# A nanobody's interface with a DUF4288 protein

The target was a DUF4288 domain-containing protein from Verrucomicrobiae.

Target sequence: MYSNYSSRLVYWANVEFSYEPGSRHHGEYEGGFVYCFVQASDARDALEQFQIEFAGRKLGIRFIEFISLYADVPWQSEKDQLHYDKIAARASTSEEVIFDSFEIYERR

Starting nanobody, numbered sequentially: EVQLLESGGGLVQPGGSLRLSCAASGFTIDYYLMSWVRQAPGKGPEWVSGILGILDLEYYADSVKGRFTISRDNSKNTLYLQMNSLRAEDTAVYYCARGGITGGRGYFKYRGQGTLVTVSS

Predicted complex (target, then binder):
């Protein structure tokens, strides 16, 4: 009678990461930040998918700066909204984690 | 507009306790890594503790583990820091901030004006 499909919506996070041994940039860069997008049923599901993807790339998750349902964002910048809306749209039609640009740590 | 307002600081004896509060507006704290950062006189900022509420993840600097407890109340959009077993070296201005460990270098954009904690005999 009922379908048991979970509702999957786009979640996104800003993740602080490190380059771990075996990654292409290990030894060249220490780490940085990246925005990640994925279809998920909730924030924990999104986190689990991010963890799998980061591990596969030999990237360590140091912190998650924020994580939320993408639709809940109260945009204050039209430029930022237009940029991230494109990435979220790609994520909404993909089974994979979609990354924005990797931002490497600035030198102190 | 993002606003953070710290309160609860004061003068306390070594071994004493204080509870700091941070009232947030303009965003939902549960979705963000919220941090306490402190700055002692003449020193740079030191990250103390953080919480990512939606995932119930808590983080602590080694210097405060076992003594400080971070928490939040989503109905009040308020972050807390319970500080126990206070020591003279805990004397600092405490800031509530949106962001994590490296936030002190680029993430202090979203912080309050701070609340002074003085631990003295």
């Amino acid at each position: 009678m009922y379908s048991n499909y979970s509702s999957r919506l786009v979640y996104w996070a800003n993740v602080e990461f490190s380059y771990e041994p075996g990654s292409r940039h290990h030894g060249e860069y220490e780490g940085g930040f990246v925005y990640c997008f994925v279809q998920a049923s909730d924030a924990r599901d999104a986190l689990e998918q991010f963890q799998i993807e980061f591990a596969g790339r030999k990237l360590g998750i140091r912190f998650i700066e924020f994580i939320s349902l993408y639709a809940d964002v109260p945009w204050q910048s039209e430029k930022d909204q237009l940029h991230y809306d494109k990435i979220a749209a790609r994520a909404s039609t993909s089974e994979e984690v979609i990354f924005d640009s990797f931002e490497i740590y600035e030198r102190r | 507009e993002v606003q953070l307002l710290e309160s609860g600081g004061g003068l306390v004896q070594p071994g004493g306790s204080l509870r700091l509060s941070c009232a947030a507006s303009g965003f939902t704290i549960d979705y963000y890594l919220m941090s306490w950062v402190r700055q002692a006189p003449g020193k740079g900022p030191e990250w103390v503790s953080g919480i990512l509420g939606i995932l119930d993840l808590e983080y602590y600097a080694d210097s405060v583990k076992g003594r400080f407890t971070i928490s939040r109340d989503n109905s009040k959009n308020t972050l807390y820091l319970q500080m126990n077993s206070l020591r003279a070296e805990d004397t600092a201005v405490y800031y509530c901030a949106r962001g994590g460990i490296t936030g002190g270098r680029g993430y202090f954009k979203y912080r309050g004006q701070g609340t002074l904690v003085t631990v003295s005999s």

All structures and binding effects described here were predicted by computation, and none was measured.

## The CDR loops and the target's strand and helix

The first candidate altered the binder by Tyr31 to Trp and Arg105 to Gly. Its predicted grip on the target loosened. Tyr31 had rested against target Ser68 and hydrogen-bonded to target Asp72 and, backbone to backbone, Ile67, while Arg105 had no stable partner. The candidate could not be placed reliably on the target, and neither edit could be blamed alone.

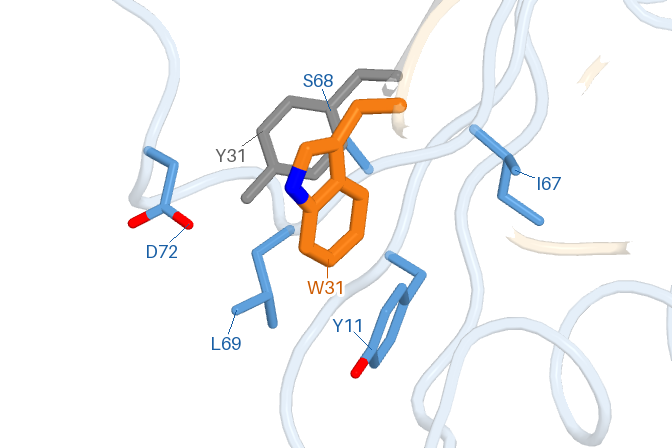
Tyr31 to Trp near target Ile67, Ser68 and Asp72, with the old side chain gray, the new one orange and target residues blue. In every panel, a dashed line is a polar contact in that particular model; the text counts only contacts that most of the models share.

According to the prediction, Tyr32 to Asp with Leu33 to Asp made the binder far worse at holding the target. Tyr32 had lain against target Phe66, and Leu33 against target Phe63 and Glu65. No dependable binding mode remained, plausibly because carboxylates suit neither aromatic surfaces nor an acidic neighbor.

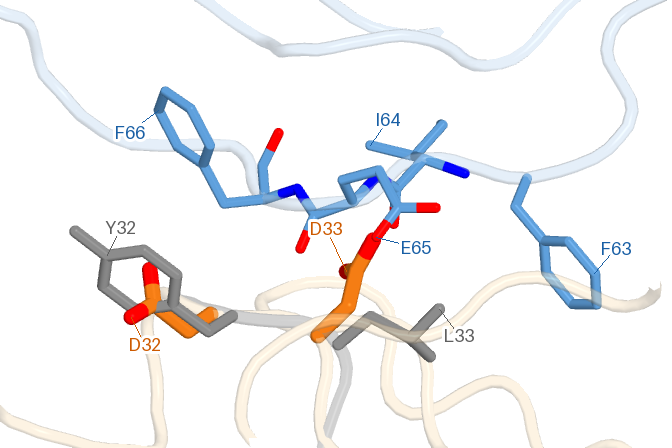
Tyr32 to Asp and Leu33 to Asp, overlaid on the earlier pose, near target Phe63, Glu65 and Phe66.

Carrying Leu55 to Ile and Tyr59 to Val, the nanobody was predicted to be a much weaker binder than the running best. Leu55 had nestled among target Ala43, Arg44, Leu47 and Ile67, where helix meets strand, and Tyr59 had touched target Phe63. Both replacements branch close to the backbone and may have fitted poorly, though the candidate's placement was uncertain.

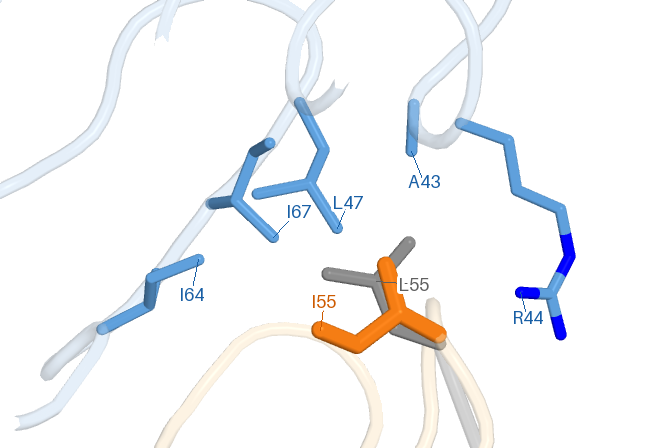
Leu55 to Ile, overlaid on the earlier pose, near target Ala43, Arg44 and Leu47.

When edited by Tyr32 to Asp, Leu52 to Met and Leu55 to Tyr, the binder was expected to bind far less strongly. Leu52 had contacted target Ile64 and Ile67, so all three edits disturbed packing positions. No convincing complex emerged to show which mattered most.

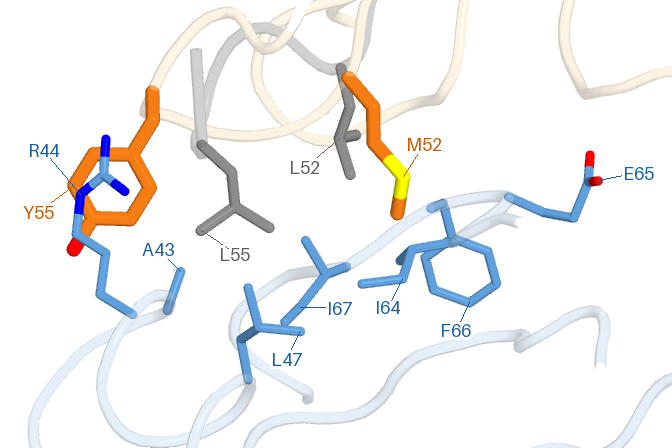
Leu52 to Met and Leu55 to Tyr, overlaid on the earlier pose, near target Leu47, Ile64 and Ile67.

With Leu33 to Lys alone, predicted affinity fell sharply. Lysine might have seemed a partner for target Glu65, but Leu33's hydrogen bond to that residue ran between backbones, while its side chain met target Phe63. The binder lost its defined placement, suggesting that this site needed a nonpolar group. The starting design remained the running best.

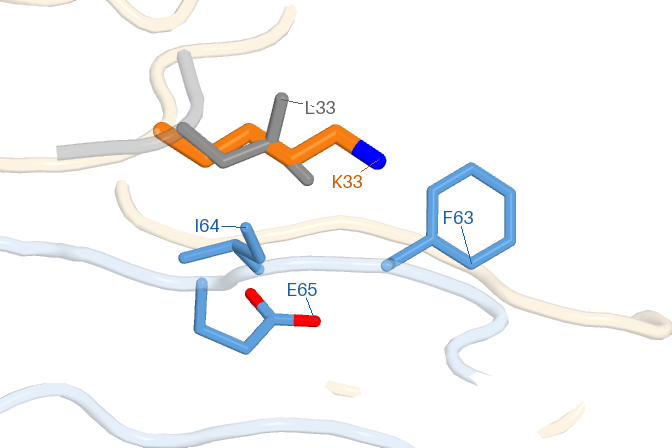
Leu33 to Lys near target Phe63 and Glu65.

## Along CDR1 and CDR3

The binder was next altered by Ile29 to Phe and Ile101 to Tyr. Its modelled grip tightened greatly, and both edits were kept. Position 29 had no lasting target contact before or after, and position 101 only grazed target Phe63 in either form. Binder Tyr31 gained packing against target Ile67 and Asp72, hinting at a better-seated CDR1, but the edited residues' own contacts did not explain the gain.

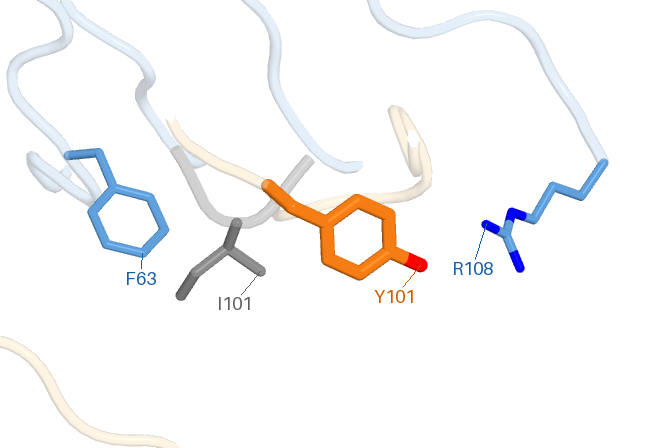
Ile101 to Tyr near target Phe63 and Arg108.

By the prediction, Tyr31 to Val made the binder better at holding the target, and it was carried forward. Valine kept the backbone bond to target Ile67 and the contact with target Ser68, but gave up packing against Ile67 and all contact with target Asp72. Binder Thr102 also eased away from target Glu16. The tyrosine was apparently dispensable, though these losses left the improvement unexplained.

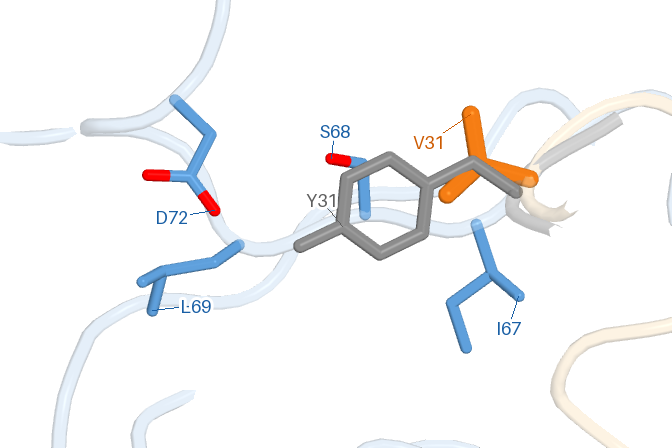
Tyr31 to Val near target Ile67, Ser68 and Asp72.

Bearing Tyr32 to Thr, Leu33 to Trp and Tyr101 to Glu, the candidate was computed to be far weaker than the running best. It had no trustworthy pose. Possible causes were the missing ring beside target Phe66, extra bulk against target Phe63, and a new negative charge near target Glu16, which Tyr101 had been brushing.

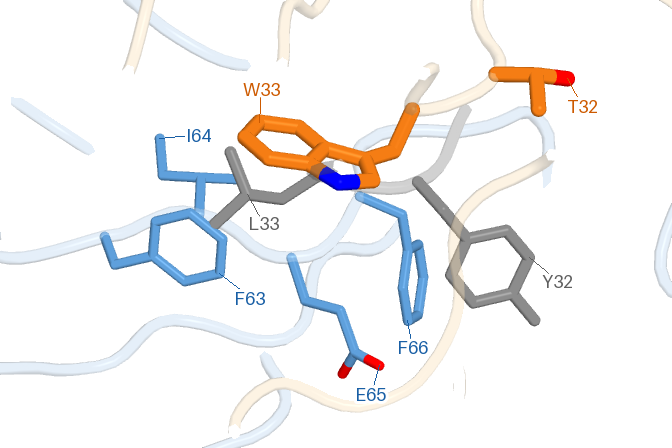
Tyr32 to Thr and Leu33 to Trp near target Phe63 and Phe66.

Once edited by Gly99 to Ala and Gly100 to Ser, the binder was predicted to bind less strongly. Position 99 still only skimmed target Glu65, and position 100 lost its backbone hydrogen bond to that residue. The binder shifted, bringing its Arg105 against target Tyr105. Replacing two flexible glycines may have constrained the loop for little return.

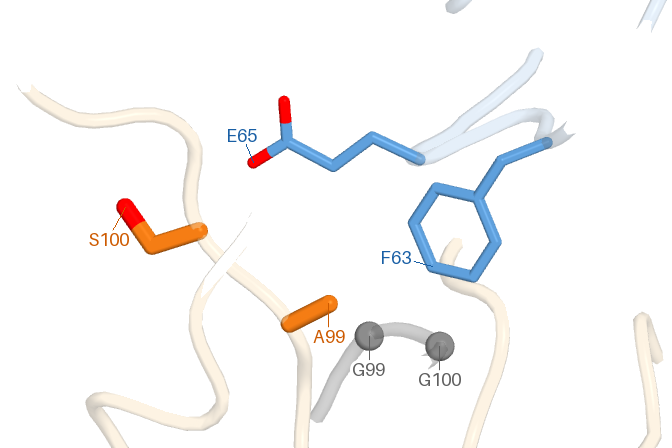
Gly99 to Ala and Gly100 to Ser near target Phe63 and Glu65, with the old binder overlaid on the new pose.

Following Leu33 to Tyr, computed affinity dropped steeply. Tyrosine still reached target Phe63 but lost both packing and the backbone bond with target Glu65. As the binder moved, its Trp47 and Tyr59 left Phe63, and its Leu52 left target Ile67. The ring was probably too large to let the backbones pair.

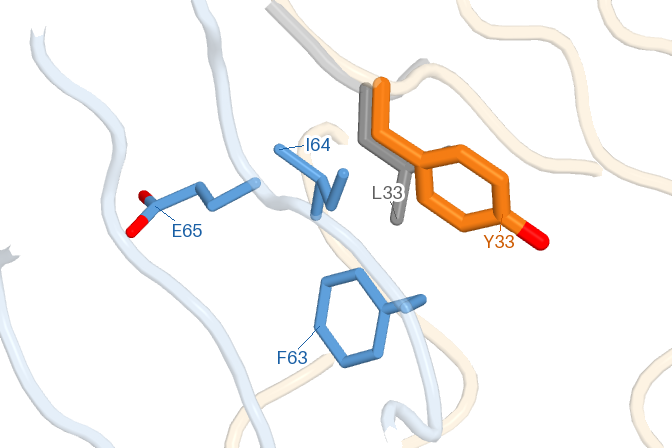
Leu33 to Tyr near target Phe63 and Glu65.

The binder was then altered by Phe108 to Tyr. Its predicted grip stayed about as it was. Neither residue made steady contact with the target, so the added hydroxyl presumably had little to act on. Phe108 was retained.

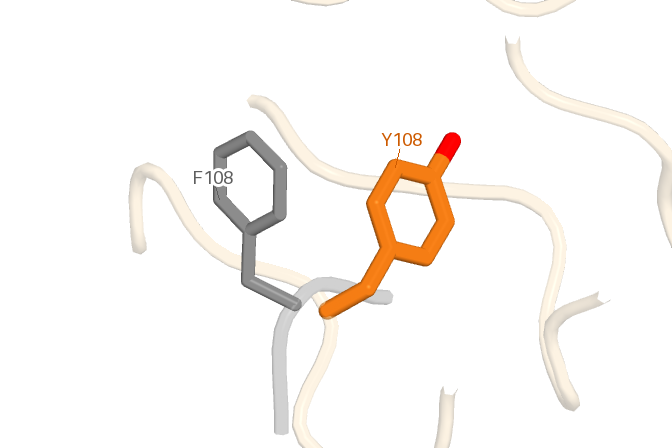
Phe108 to Tyr, with no target residue close enough to draw.

In the model, Val31 to His with Tyr32 to Asn made the binder much worse at holding the target. His31 preserved the backbone bond to target Ile67 but lost target Ser68, and Asn32 scarcely reached target Glu65 and Phe66. Binder Leu52 also parted from Ile67. Backbone pairing seemed insufficient without side-chain packing around it.

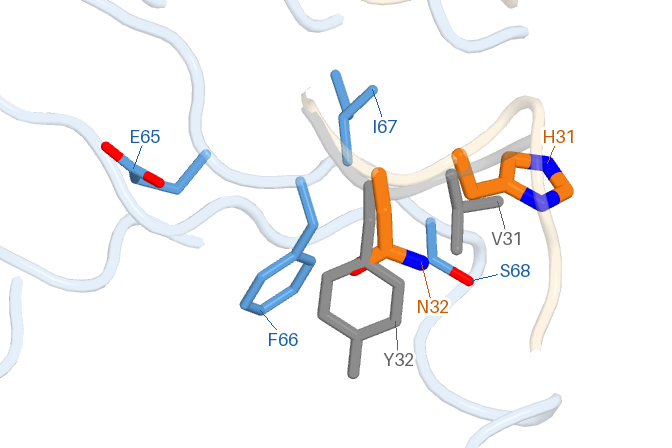
Val31 to His and Tyr32 to Asn near target Phe66, Ile67 and Ser68.

## CDR2 and its neighboring loops

Carrying Leu52 to Ile, Leu55 to Asn and Thr102 to Tyr, the candidate was expected to be far weaker than the running best. Its position on the target was unresolved. Asparagine put a polar amide where Leu55 had met target Leu47 and Ile67, and tyrosine added bulk where Thr102 had lightly touched target Glu16 and Phe33. Either could have been costly.

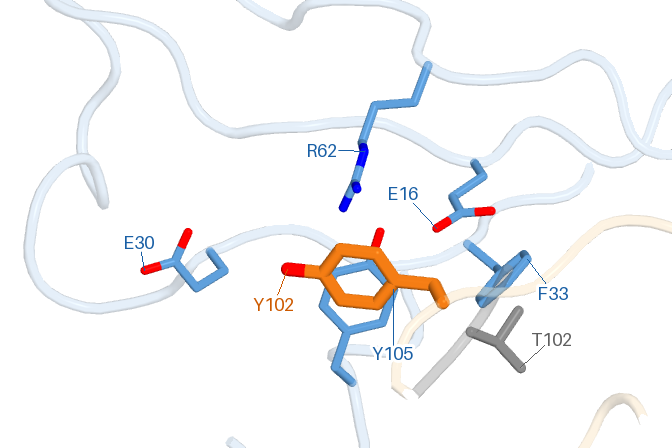
Thr102 to Tyr, overlaid on the earlier pose, near target Glu16 and Phe33.

When edited by Asp30 to Asn, Ile54 to Ser and Tyr101 to Leu, the binder was modelled as binding far less strongly. Position 30 remained without a partner, Ser54 lost isoleucine's contact with target Ala43, and Leu101 grazed target Gln51 instead of Glu16. In the shifted complex, binder Val31 lost its backbone bond and Leu33 its packing. Removing a hydrophobic support on the helix may have contributed.

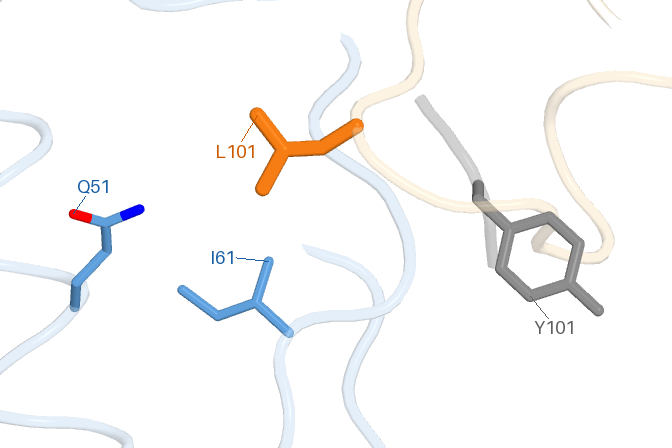
Tyr101 to Leu near target Gln51 and Ile61, with the old binder overlaid on the new pose.

With Leu52 to Ile, Gly99 to Lys and Gly100 to Ser, predicted affinity increased, and this candidate became the running best. Lys99 formed a salt bridge with target Glu16 and lay against target Phe63, suiting lysine's charged tip and long nonpolar stem. Binder Tyr101 gained a hydrogen bond to Glu16, and both it and Tyr32 settled against target Glu65.

In exchange, Ile52 held target Ile64 but not Ile67, and Ser100 lacked the backbone bond to Glu65. Binder Leu33 stopped packing against Glu65, while binder Trp47 and Tyr59 left Phe63. Since Ser100 had fared worse alongside Ala99, lysine was a plausible source of the gain, but no candidate isolated it.

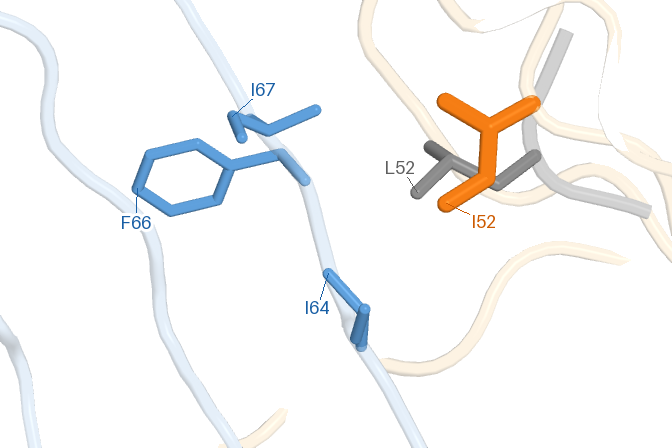
Leu52 to Ile near target Ile64, Phe66 and Ile67.

This binder was altered by Leu55 to Gly. Its computed grip loosened greatly. The edit removed the whole side chain lying among target Ala43, Arg44, Leu47 and Ile67, and no reliable pose survived. As a single edit, it gave the clearest evidence that Leu55 served as an anchor.

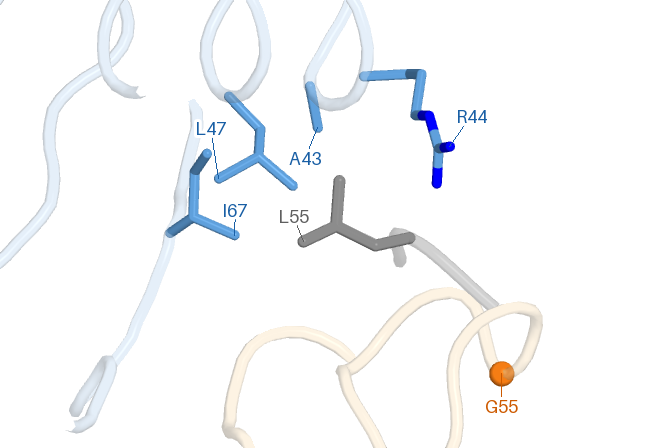
Leu55 to Gly, overlaid on the earlier pose, near target Ala43, Arg44, Leu47 and Ile67.

According to the prediction, Tyr32 to Ser made the binder far worse at holding the target. Tyrosine had covered target Glu65 and Phe66, and without it the binder found no clear placement. Serine, like Asp, Thr and Asn before it, probably offered too little surface to replace the ring.

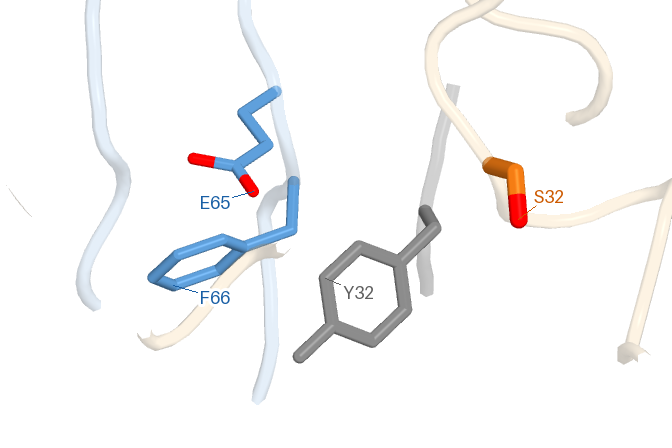
Tyr32 to Ser near target Glu65 and Phe66.

## CDR3 and the target's glutamates

Bearing Glu58 to Ile, Lys99 to Gly and Tyr101 to Trp, the candidate was predicted to be much weaker than the running best. Position 58 had no steady contact either way. Gly99 could not bridge to target Glu16, and Trp101 lost tyrosine's contacts with target Glu16, Phe33 and Glu65. The binder shifted, and its Arg105 lost the salt bridge to target Glu30 and the packing with target Tyr105 that it had by then acquired. These CDR3 contacts may have supported one another.

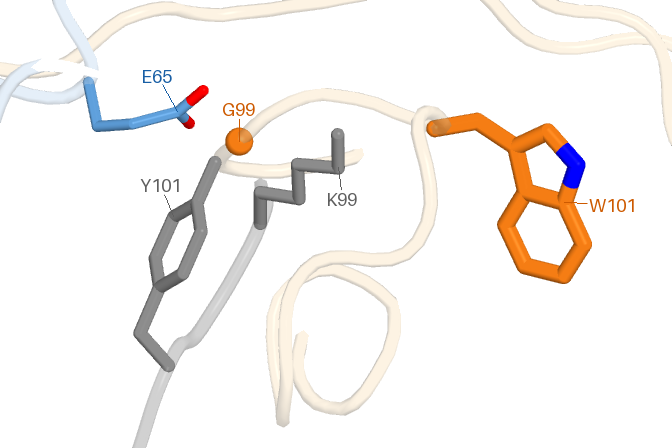
Lys99 to Gly and Tyr101 to Trp near target Glu65, with the old binder overlaid on the new pose.

Once edited by Ile54 to Leu, Lys99 to Arg and Arg105 to Lys, the binder was expected to bind far less strongly. Leu54 still touched target Ala43, while Arg99 and Lys105 kept their packing and the salt bridges to target Glu16 and Glu30, respectively. The contacts did not account for so large a loss.

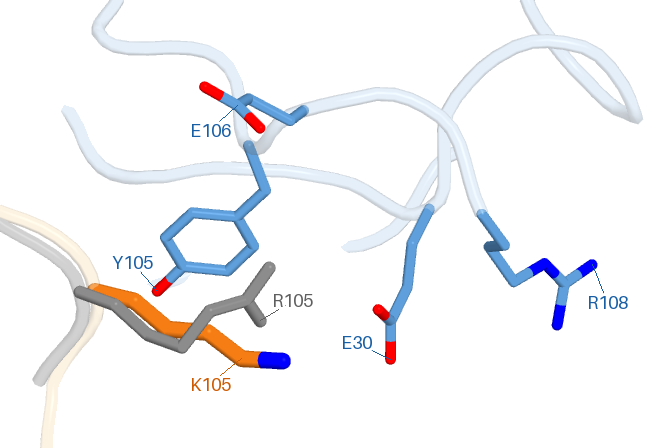
Arg105 to Lys near target Glu30, Tyr105 and Arg108.

## The whole interface

The best design overall carried Ile29 to Phe, Tyr31 to Val, Leu52 to Ile, Gly99 to Lys, Gly100 to Ser and Ile101 to Tyr. It was predicted to bind far better than the start, with a confidently modelled interface.

Final sequence: EVQLLESGGGLVQPGGSLRLSCAASGFTFDVYLMSWVRQAPGKGPEWVSGIIGILDLEYYADSVKGRFTISRDNSKNTLYLQMNSLRAEDTAVYYCARKSYTGGRGYFKYRGQGTLVTVSS

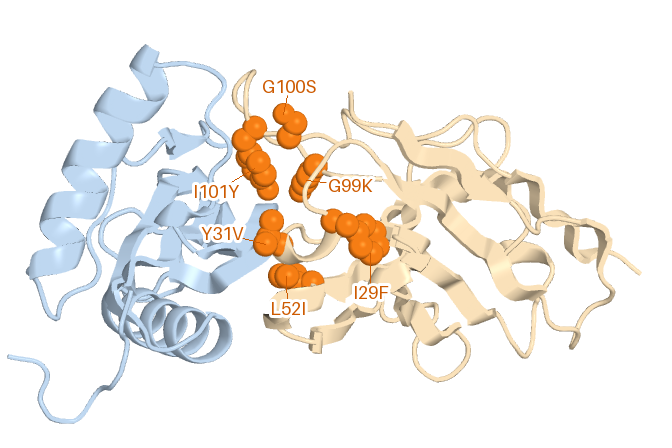
The final complex, with the target pale blue, the binder pale orange and side chains that differ from the start as orange spheres.

In CDR1, the predictions favored backbone bonds from binder positions 31 and 33 to target Ile67 and Glu65. Around these they favored a compact valine at 31, an aromatic ring at 32 against target Phe66, and leucine at 33 against target Phe63. In CDR2 they favored aliphatic side chains at 52, 54 and 55, notably Leu55 between the target's helix and strand. The preferred CDR3 offered Lys99 and Tyr101 to target Glu16, and Arg105 to target Glu30, although Lys99, Tyr101 and Phe29 each arrived only with other edits.

The predictions disfavored small polar residues at binder position 32, charged or bulky aromatic ones at 33, and loss of the side chain at 55. Even conservative swaps at 54, 99 and 105, made together, sharply lowered predicted affinity while leaving their contacts in place.